Substitutions in a minibinder against a thioredoxin family protein

The site on this target, a thioredoxin family protein from Alphaproteobacteria, posed a mixed chemical problem. A binder had to cover exposed aromatic rings while accommodating the acidic side chains and polar loop backbone beside them. The binder was a 67-residue minibinder that faced the site with two helices joined by a loop. All structures and outcomes were computed rather than measured, with each effect resting on an assessment of the predicted interface.

Target sequence: MHIRTILSAAAITITTALPTWALELVMVEQAGCYTCKLWNEEIAPIYPKTEAGEFAPLRREELRQKPDDLTYARPVNFTPTFILVDDGQELARLEGYPGEDFFWWHIENMLTENAGFEGAKR

Starting binder sequence: SRQAYIAMAEAEYKEAFREMKKLQRQLKARKRAGAKDRQPENEDIRKQLKYYWDRYTFYKQAGNAAQ

Predicted starting complex, target first:
């Protein structure tokens, strides 16, 4: 009679995705902002589904209510303004929303140049 | 004078915005005609867009700061 029960301690593979970046794309917005409305219609549904959006997840902030954990390099004078932050520190920004093609081109260059993004480019 | 500066800044950012919109229409027309996104001509248009966008934002903010 063979009892071949080898109790392998199941190696608990702790699947932790440890992000080495605390990157966010901060959208500073305000109510009544027409170009904010256009961005929300044209880009917002797509952004989180892109490699760029996974690399730098969107964070929304109000123009007049800057959180304590963000440090902008200079005042925000446009809405929308898109600020790439790493651990709350501004790396670069796009002031305003100039349309879909230019937004993607500028944001992807911004991510590549400042944060090492290597995803798909348009 | 301060009012003259504000008027100049406004003229500058309005001109920059007009040029930017012309370039955006040009790029859109090229894409509808089947131009590949990475063609050098499209990249040249985007670099010109950046030039006018940077002028637009600079003079818009400069005019606002002079208020």
């Amino acid at each position: 009679m063979h009892i071949r029960t080898i109790l392998s301690a199941a190696a608990i593979t702790i699947t932790t995705a440890l992000p080495t970046w605390a990157l966010e794309l901060v959208m500073v917005e305000q109510a009544g902002c027409y170009t904010c409305k256009l961005w929300n219609e044209e880009i917002a549904p797509i952004y989180p589904k892109t490699e760029a959006g996974e690399f730098a997840p969107l964070r929304r902030e109000e123009l007049r209510q800057k959180p304590d954990d963000l440090t902008y390099a200079r005042p925000v004078n446009f809405t929308p303004t898109f600020i790439l932050v790493d651990d709350g520190q501004e790396l670069a920004r796009l002031e305003g929303y100039p349309g879909e093609d230019f937004f993607w081109w500028h944001i992807e260059n911004m991510l590549t140049e400042n944060a090492g993004f290597e995803g798909a480019k348009r | 004078s301060r009012q003259a500066y504000i008027a100049m800044a406004e003229a500058e950012y309005k001109e920059a915005f007009r040029e930017m919109k012309k370039l955006q229409r040009q790029l859109k027309a090229r894409k509808r005609a089947g131009a590949k996104d990475r063609q050098p001509e499209n990249e040249d248009i985007r670099k010109q867009l950046k030039y006018y966008w940077d002028r637009y934002t600079f003079y818009k903010q400069a005019g606002n700061a002079a208020q």

In the starting model, the binder's second helix ran from the target's Trp105, past Phe102, to Phe78. From the first helix, binder Gln24 hydrogen-bonded to the backbone of target Pro98, and binder Lys31 formed a salt bridge with target Asp101. Each mutant was made from the template, meaning the best binder so far, and compared with it.

Once Lys60Val was introduced into the second helix, the predicted interaction weakened. The lysine had rested against target Phe78, and the mutant could not be placed reliably. Valine may have been too short to reach the ring, and it also suits helices less well.

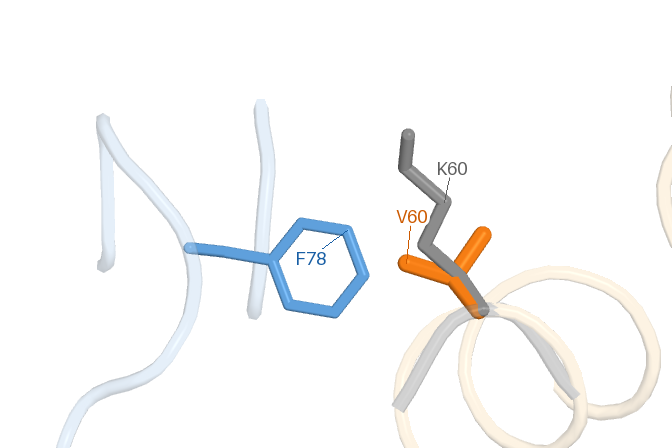
Lys60Val overlaid on the template's pose near target Phe78, with the old side chain gray, the new one orange and target residues blue. In every panel, a dashed line is a polar contact in that particular model; the text goes by what most predictions agree on, which may be fewer bonds.

When Arg38Asp was put into the binder's loop, predicted affinity fell sharply. The arginine had touched target Lys121, whereas the mutant had no dependable binding mode. That contact alone did not explain so large a loss.

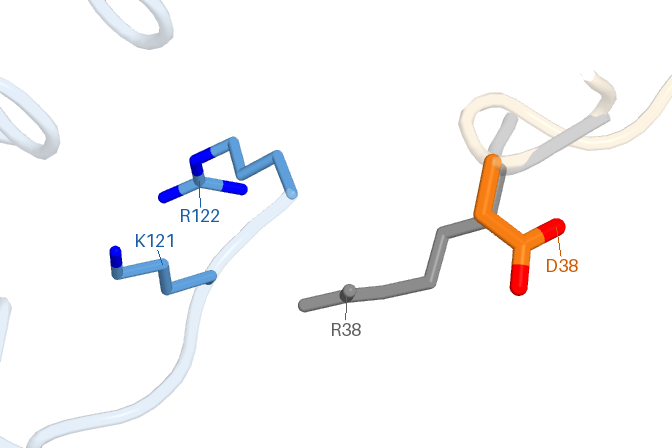
Arg38Asp overlaid on the template's pose, with target Lys121 and Arg122.

The Arg46Tyr mutant's modelled grip was far tighter than before, and it became the template. In the second helix, the arginine had formed a salt bridge with target Asp101 and leaned on Trp105. Tyrosine gave up the charge pair but lay against both residues and Phe102 as well, while binder Arg38 gained contact with target Arg122. A broad ring probably covered this aromatic patch better than a flexible, charged chain.

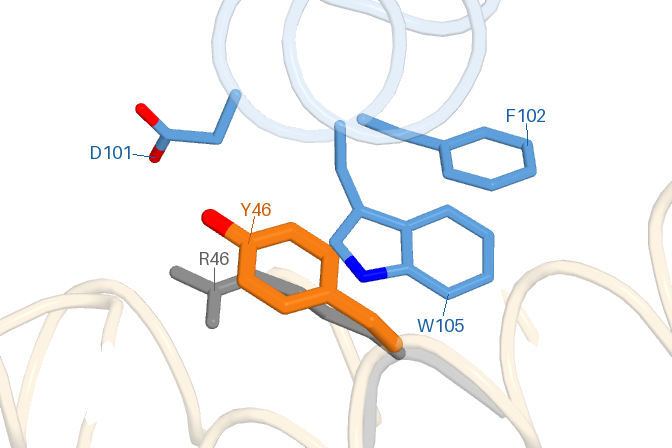
Arg46Tyr with target Asp101, Phe102 and Trp105.

In a word, the prediction for Lys31Arg was worse. The first-helix lysine had both nestled against target Asp101 and paired with its charge. Arginine kept only the salt bridge and came close to target Arg122, which suggested a cost from poorer fit and repulsion between positive charges.

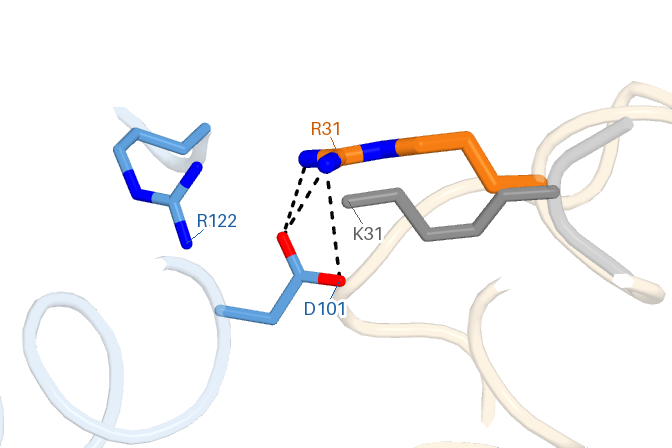
Lys31Arg with target Asp101 and Arg122.

The model indicated that Lys50Ser, in the second helix, weakened the interface. Serine still touched target Phe102 and Trp105, as lysine had. The partners were unchanged, but lysine's long hydrocarbon stem may have covered the rings more fully.

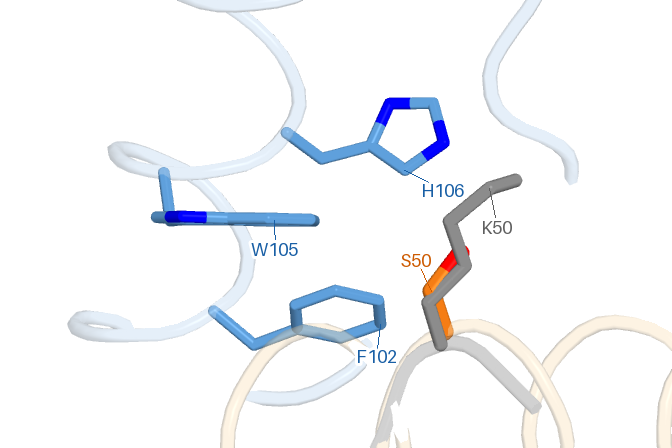
Lys50Ser with target Phe102, Trp105 and His106.

Compared with the template, Lys50Phe produced much looser predicted binding. Lysine's contacts with target Phe102 and Trp105 gave way to an uncertain arrangement. A rigid ring perhaps could not fit where a flexible chain had, even among aromatic neighbours.

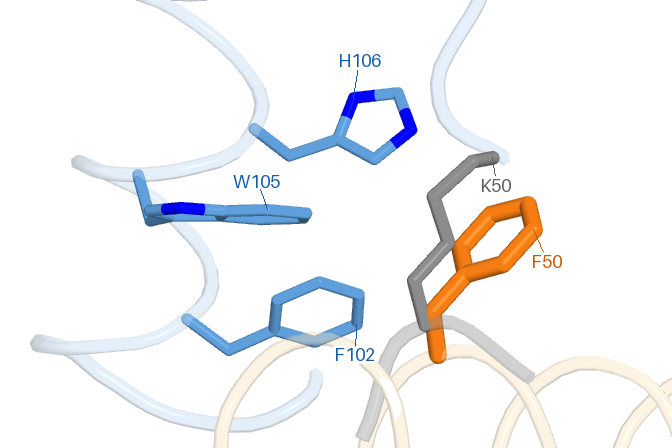
Lys50Phe with target Phe102, Trp105 and His106.

With Trp53Ile in place, the computed interaction weakened greatly. From the second helix, tryptophan had spanned target Glu95, Gly96, Tyr97, Pro98 and Phe102 and hydrogen-bonded to the Glu95 backbone. Isoleucine reached only Pro98 and Phe102, and binder Gln61 lost its own hydrogen bond to Glu95. Binder Lys50 gained contact with target His106, and binder Asp37 no longer sat near the like charge of target Asp101, but these shifts apparently could not make up for the missing indole.

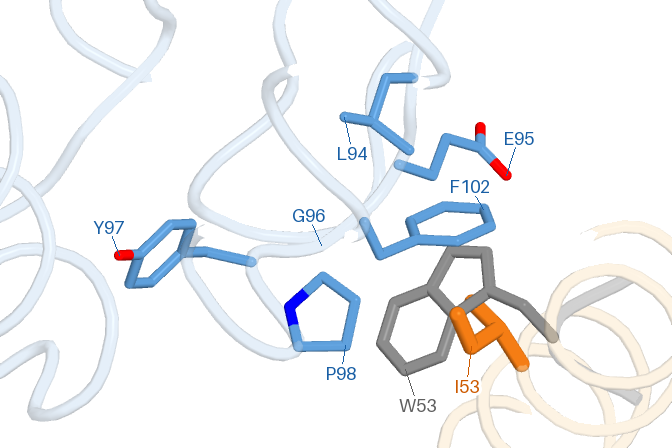
Trp53Ile with the target stretch from Leu94 to Pro98, and Phe102.

Putting Asp37Trp into the binder's loop lowered predicted affinity. The aspartate had touched target Arg122 and lain near the negative Asp101, whereas tryptophan settled against Asp101. Binder Arg38 now met target Trp105 but approached the positive Lys121, and binder Trp53 lost contact with target Tyr97. These rearrangements may have outweighed any relief from removing the acid.

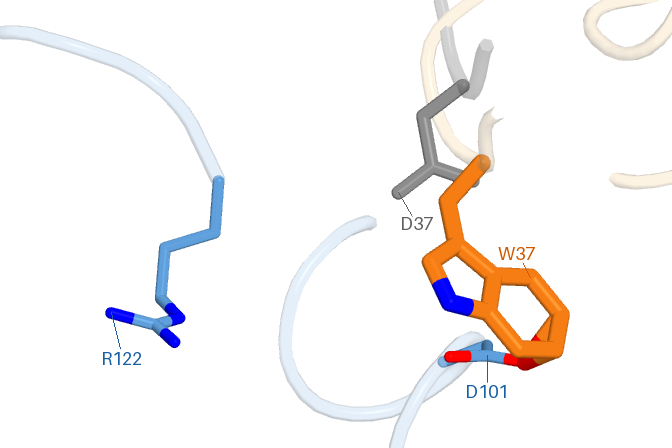
Asp37Trp with target Asp101 and Arg122.

The Lys50Val mutant's predicted hold was far looser than the template's. Valine kept lysine's contacts with target Phe102 and Trp105 and added His106, but binder Gln24 lost its hydrogen bond to the target's Pro98 backbone. Taken with serine and phenylalanine, this suggested that the position needed lysine's length and flexibility, or perhaps its charge.

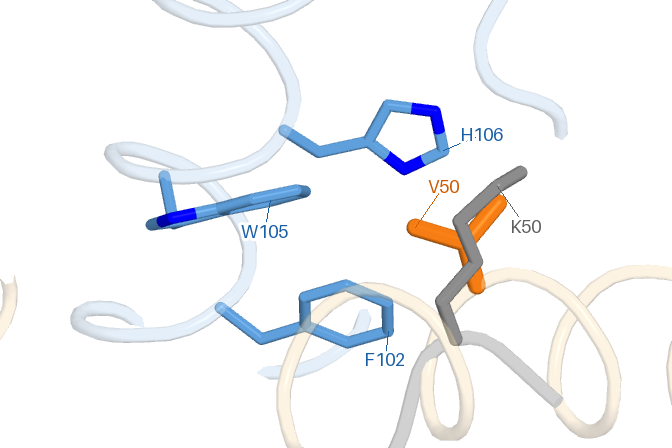
Lys50Val with target Phe102, Trp105 and His106.

The computed verdict on Tyr46Ile was far worse. Tyrosine had covered target Asp101, Phe102 and Trp105, and with isoleucine no trustworthy complex emerged. Hydrophobicity alone seemed insufficient here, since a short, branched chain lacks the reach and flat face of tyrosine.

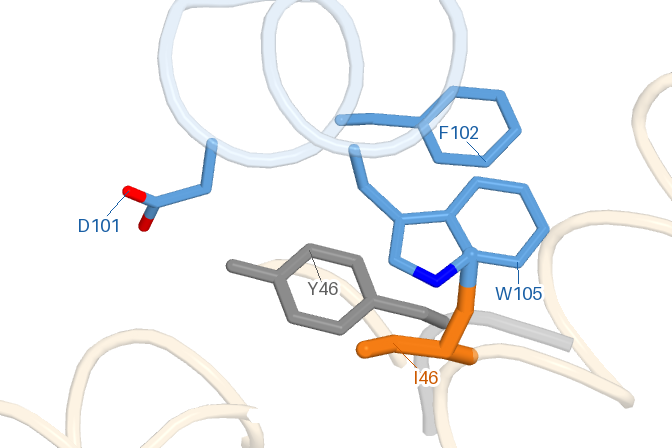
Tyr46Ile with target Asp101, Phe102 and Trp105.

According to the model, Lys47Val weakened the interface. This second-helix lysine had lain against target Trp105, which valine only grazed. Binder Arg38 picked up contact with the same ring, apparently without replacing what the longer side chain had supplied.

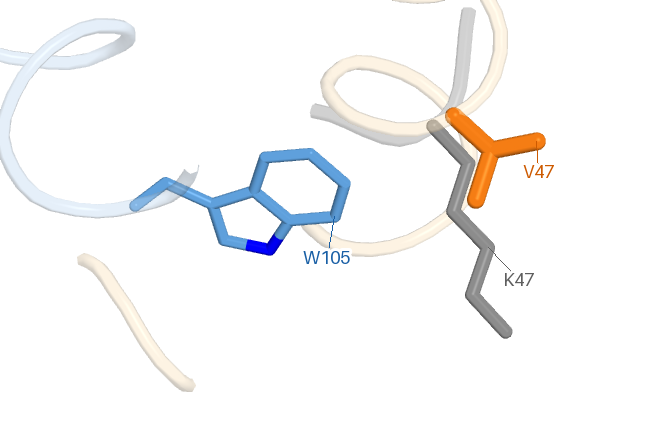
Lys47Val with target Trp105.

Relative to the template, Glu43Asp gave much looser computed binding. The glutamate, in the second helix, had hydrogen-bonded to target Trp105, and the mutant's placement was unresolved. Aspartate carries the same charge on a chain one methylene shorter, so lost reach was a plausible cause.

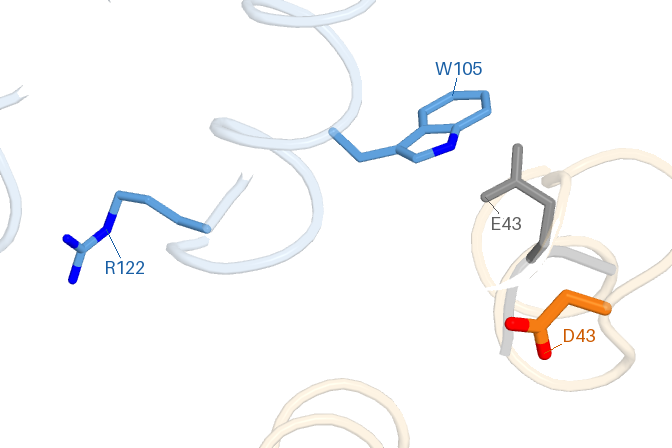
Glu43Asp with target Trp105 and Arg122.

Once Met20Tyr was introduced into the first helix, the predicted interaction strengthened. Methionine had made no consistent contact with the target. Tyrosine reached target Pro98 and Phe102 and hydrogen-bonded to the Pro98 backbone, although binder Trp53 stopped packing against target Glu95. A ring tipped with a hydroxyl probably suited this mix of nonpolar surface and exposed backbone. The substitution joined Arg46Tyr in the template.

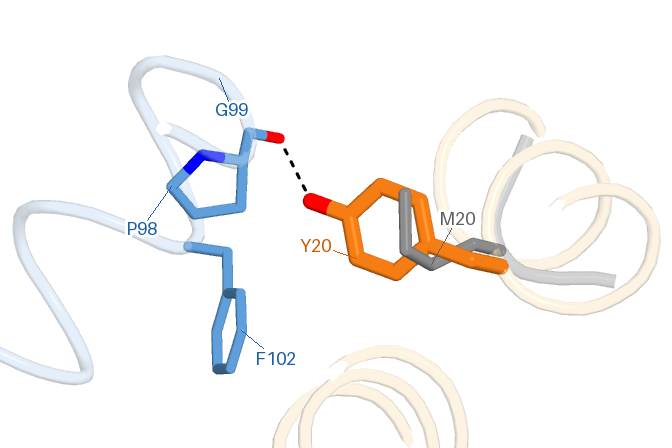
Met20Tyr with target Pro98, Gly99 and Phe102.

When Gln61Asn was put into the second helix, predicted affinity held about level. The shorter amide lost glutamine's contact with target Asn77 but still touched Phe78 and hydrogen-bonded to Glu95, which suggested that the Asn77 contact mattered little. The template kept glutamine.

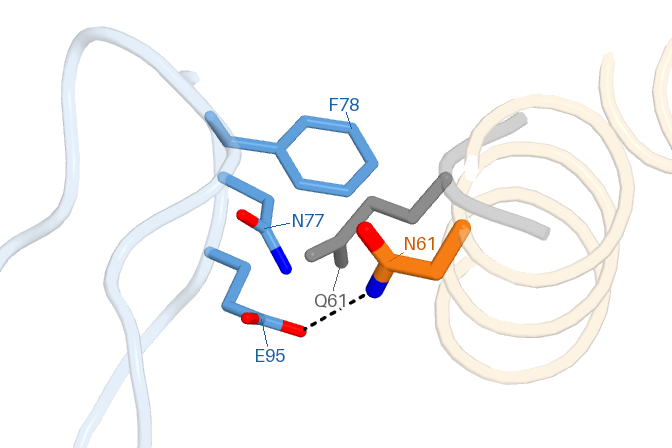
Gln61Asn with target Asn77, Phe78 and Glu95.

The Leu49Arg mutant's expected grip was far looser than before. The second-helix leucine had sat against target Phe102, and the mutant could not be positioned with any certainty. Burying a long, charged side chain at this nonpolar contact was probably costly.

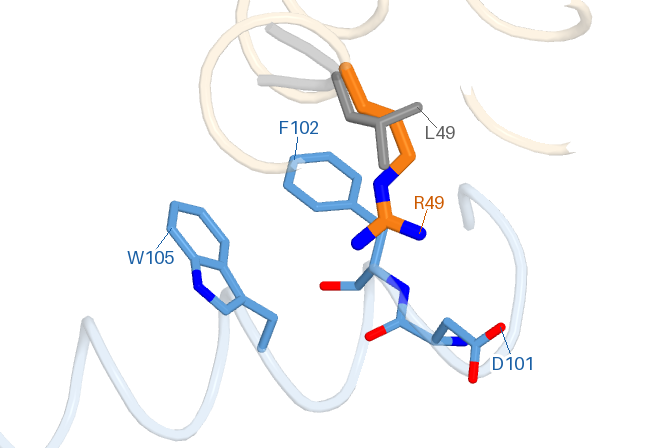
Leu49Arg overlaid on the template's pose, with target Asp101, Phe102 and Trp105.

Summed up in a word, the prediction for Glu43Gln was better, and the substitution was carried into the template. Glutamine hydrogen-bonded to target Trp105 just as glutamate had, so the contacts did not explain the gain. One reading, consistent with the aspartate mutant, was that length preserved the bond while a neutral amide cost less to shield from water.

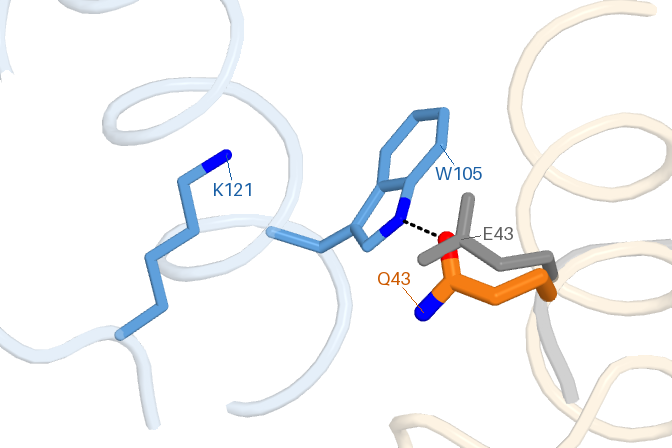
Glu43Gln with target Trp105 and Lys121.

Set against that template, Trp53Leu produced much looser predicted binding. Tryptophan had bonded to the target's Glu95 backbone and covered Gly96, Tyr97, Pro98 and Phe102, while the leucine mutant found no convincing fit. Like isoleucine, leucine lacks both the broad ring and its hydrogen-bond donor, which likely accounted for the loss.

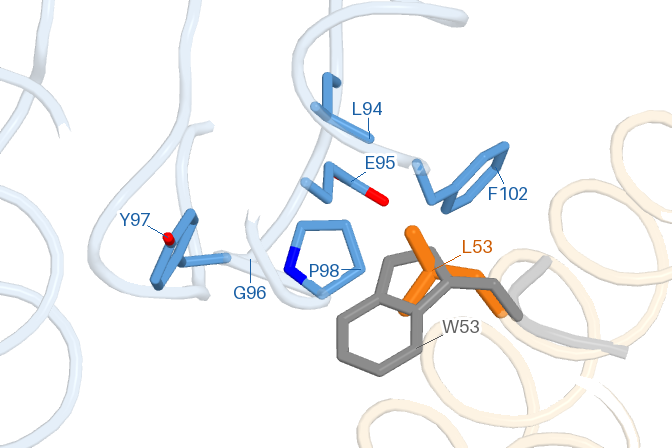
Trp53Leu with the target stretch from Leu94 to Pro98, and Phe102.

The best design overall was Met20Tyr/Glu43Gln/Arg46Tyr. It ranked far above the starting binder, and its interface was predicted with confidence.

Final binder sequence: SRQAYIAMAEAEYKEAFREYKKLQRQLKARKRAGAKDRQPENQDIYKQLKYYWDRYTFYKQAGNAAQ

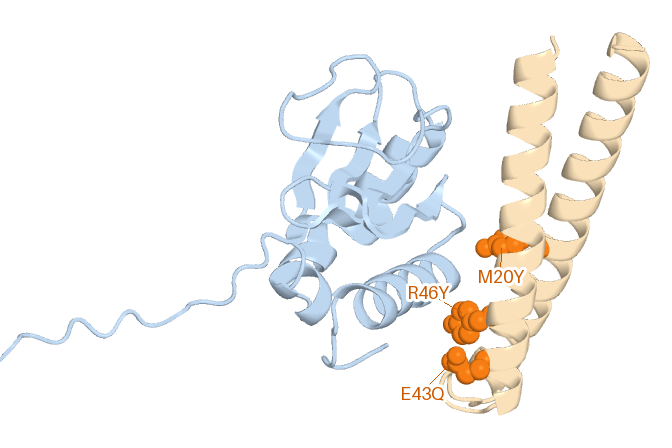
The final complex, with the target pale blue, the binder pale orange and the Met20Tyr/Glu43Gln/Arg46Tyr side chains as orange spheres.

For this target, the predictions favored aromatic side chains at particular binder positions: Trp53 along the target's Gly96 to Pro98 loop, Tyr46 over Asp101, Phe102 and Trp105, and Tyr20 against Pro98 and Phe102. Trp53 and Tyr20 also hydrogen-bonded to the target's backbone, as did Gln24. Around these rings, the preferred binder had a nonpolar Leu49, a neutral Gln43 long enough to reach target Trp105, and Lys31 paired with target Asp101. Lysines at binder positions 47, 50 and 60 appeared useful as long, flexible covers for the target's rings, while position 61 accepted either amide.

The predictions disfavored shorter side chains at binder positions 43, 47, 50 and 60, branched aliphatic replacements for the rings at 46 and 53, arginine at 31 or 49, and the loop substitutions Asp37Trp and Arg38Asp. Added rings were not favored everywhere, as positions 37 and 50 showed, so each needs a place where it can cover the target with little disturbance to the contacts around it.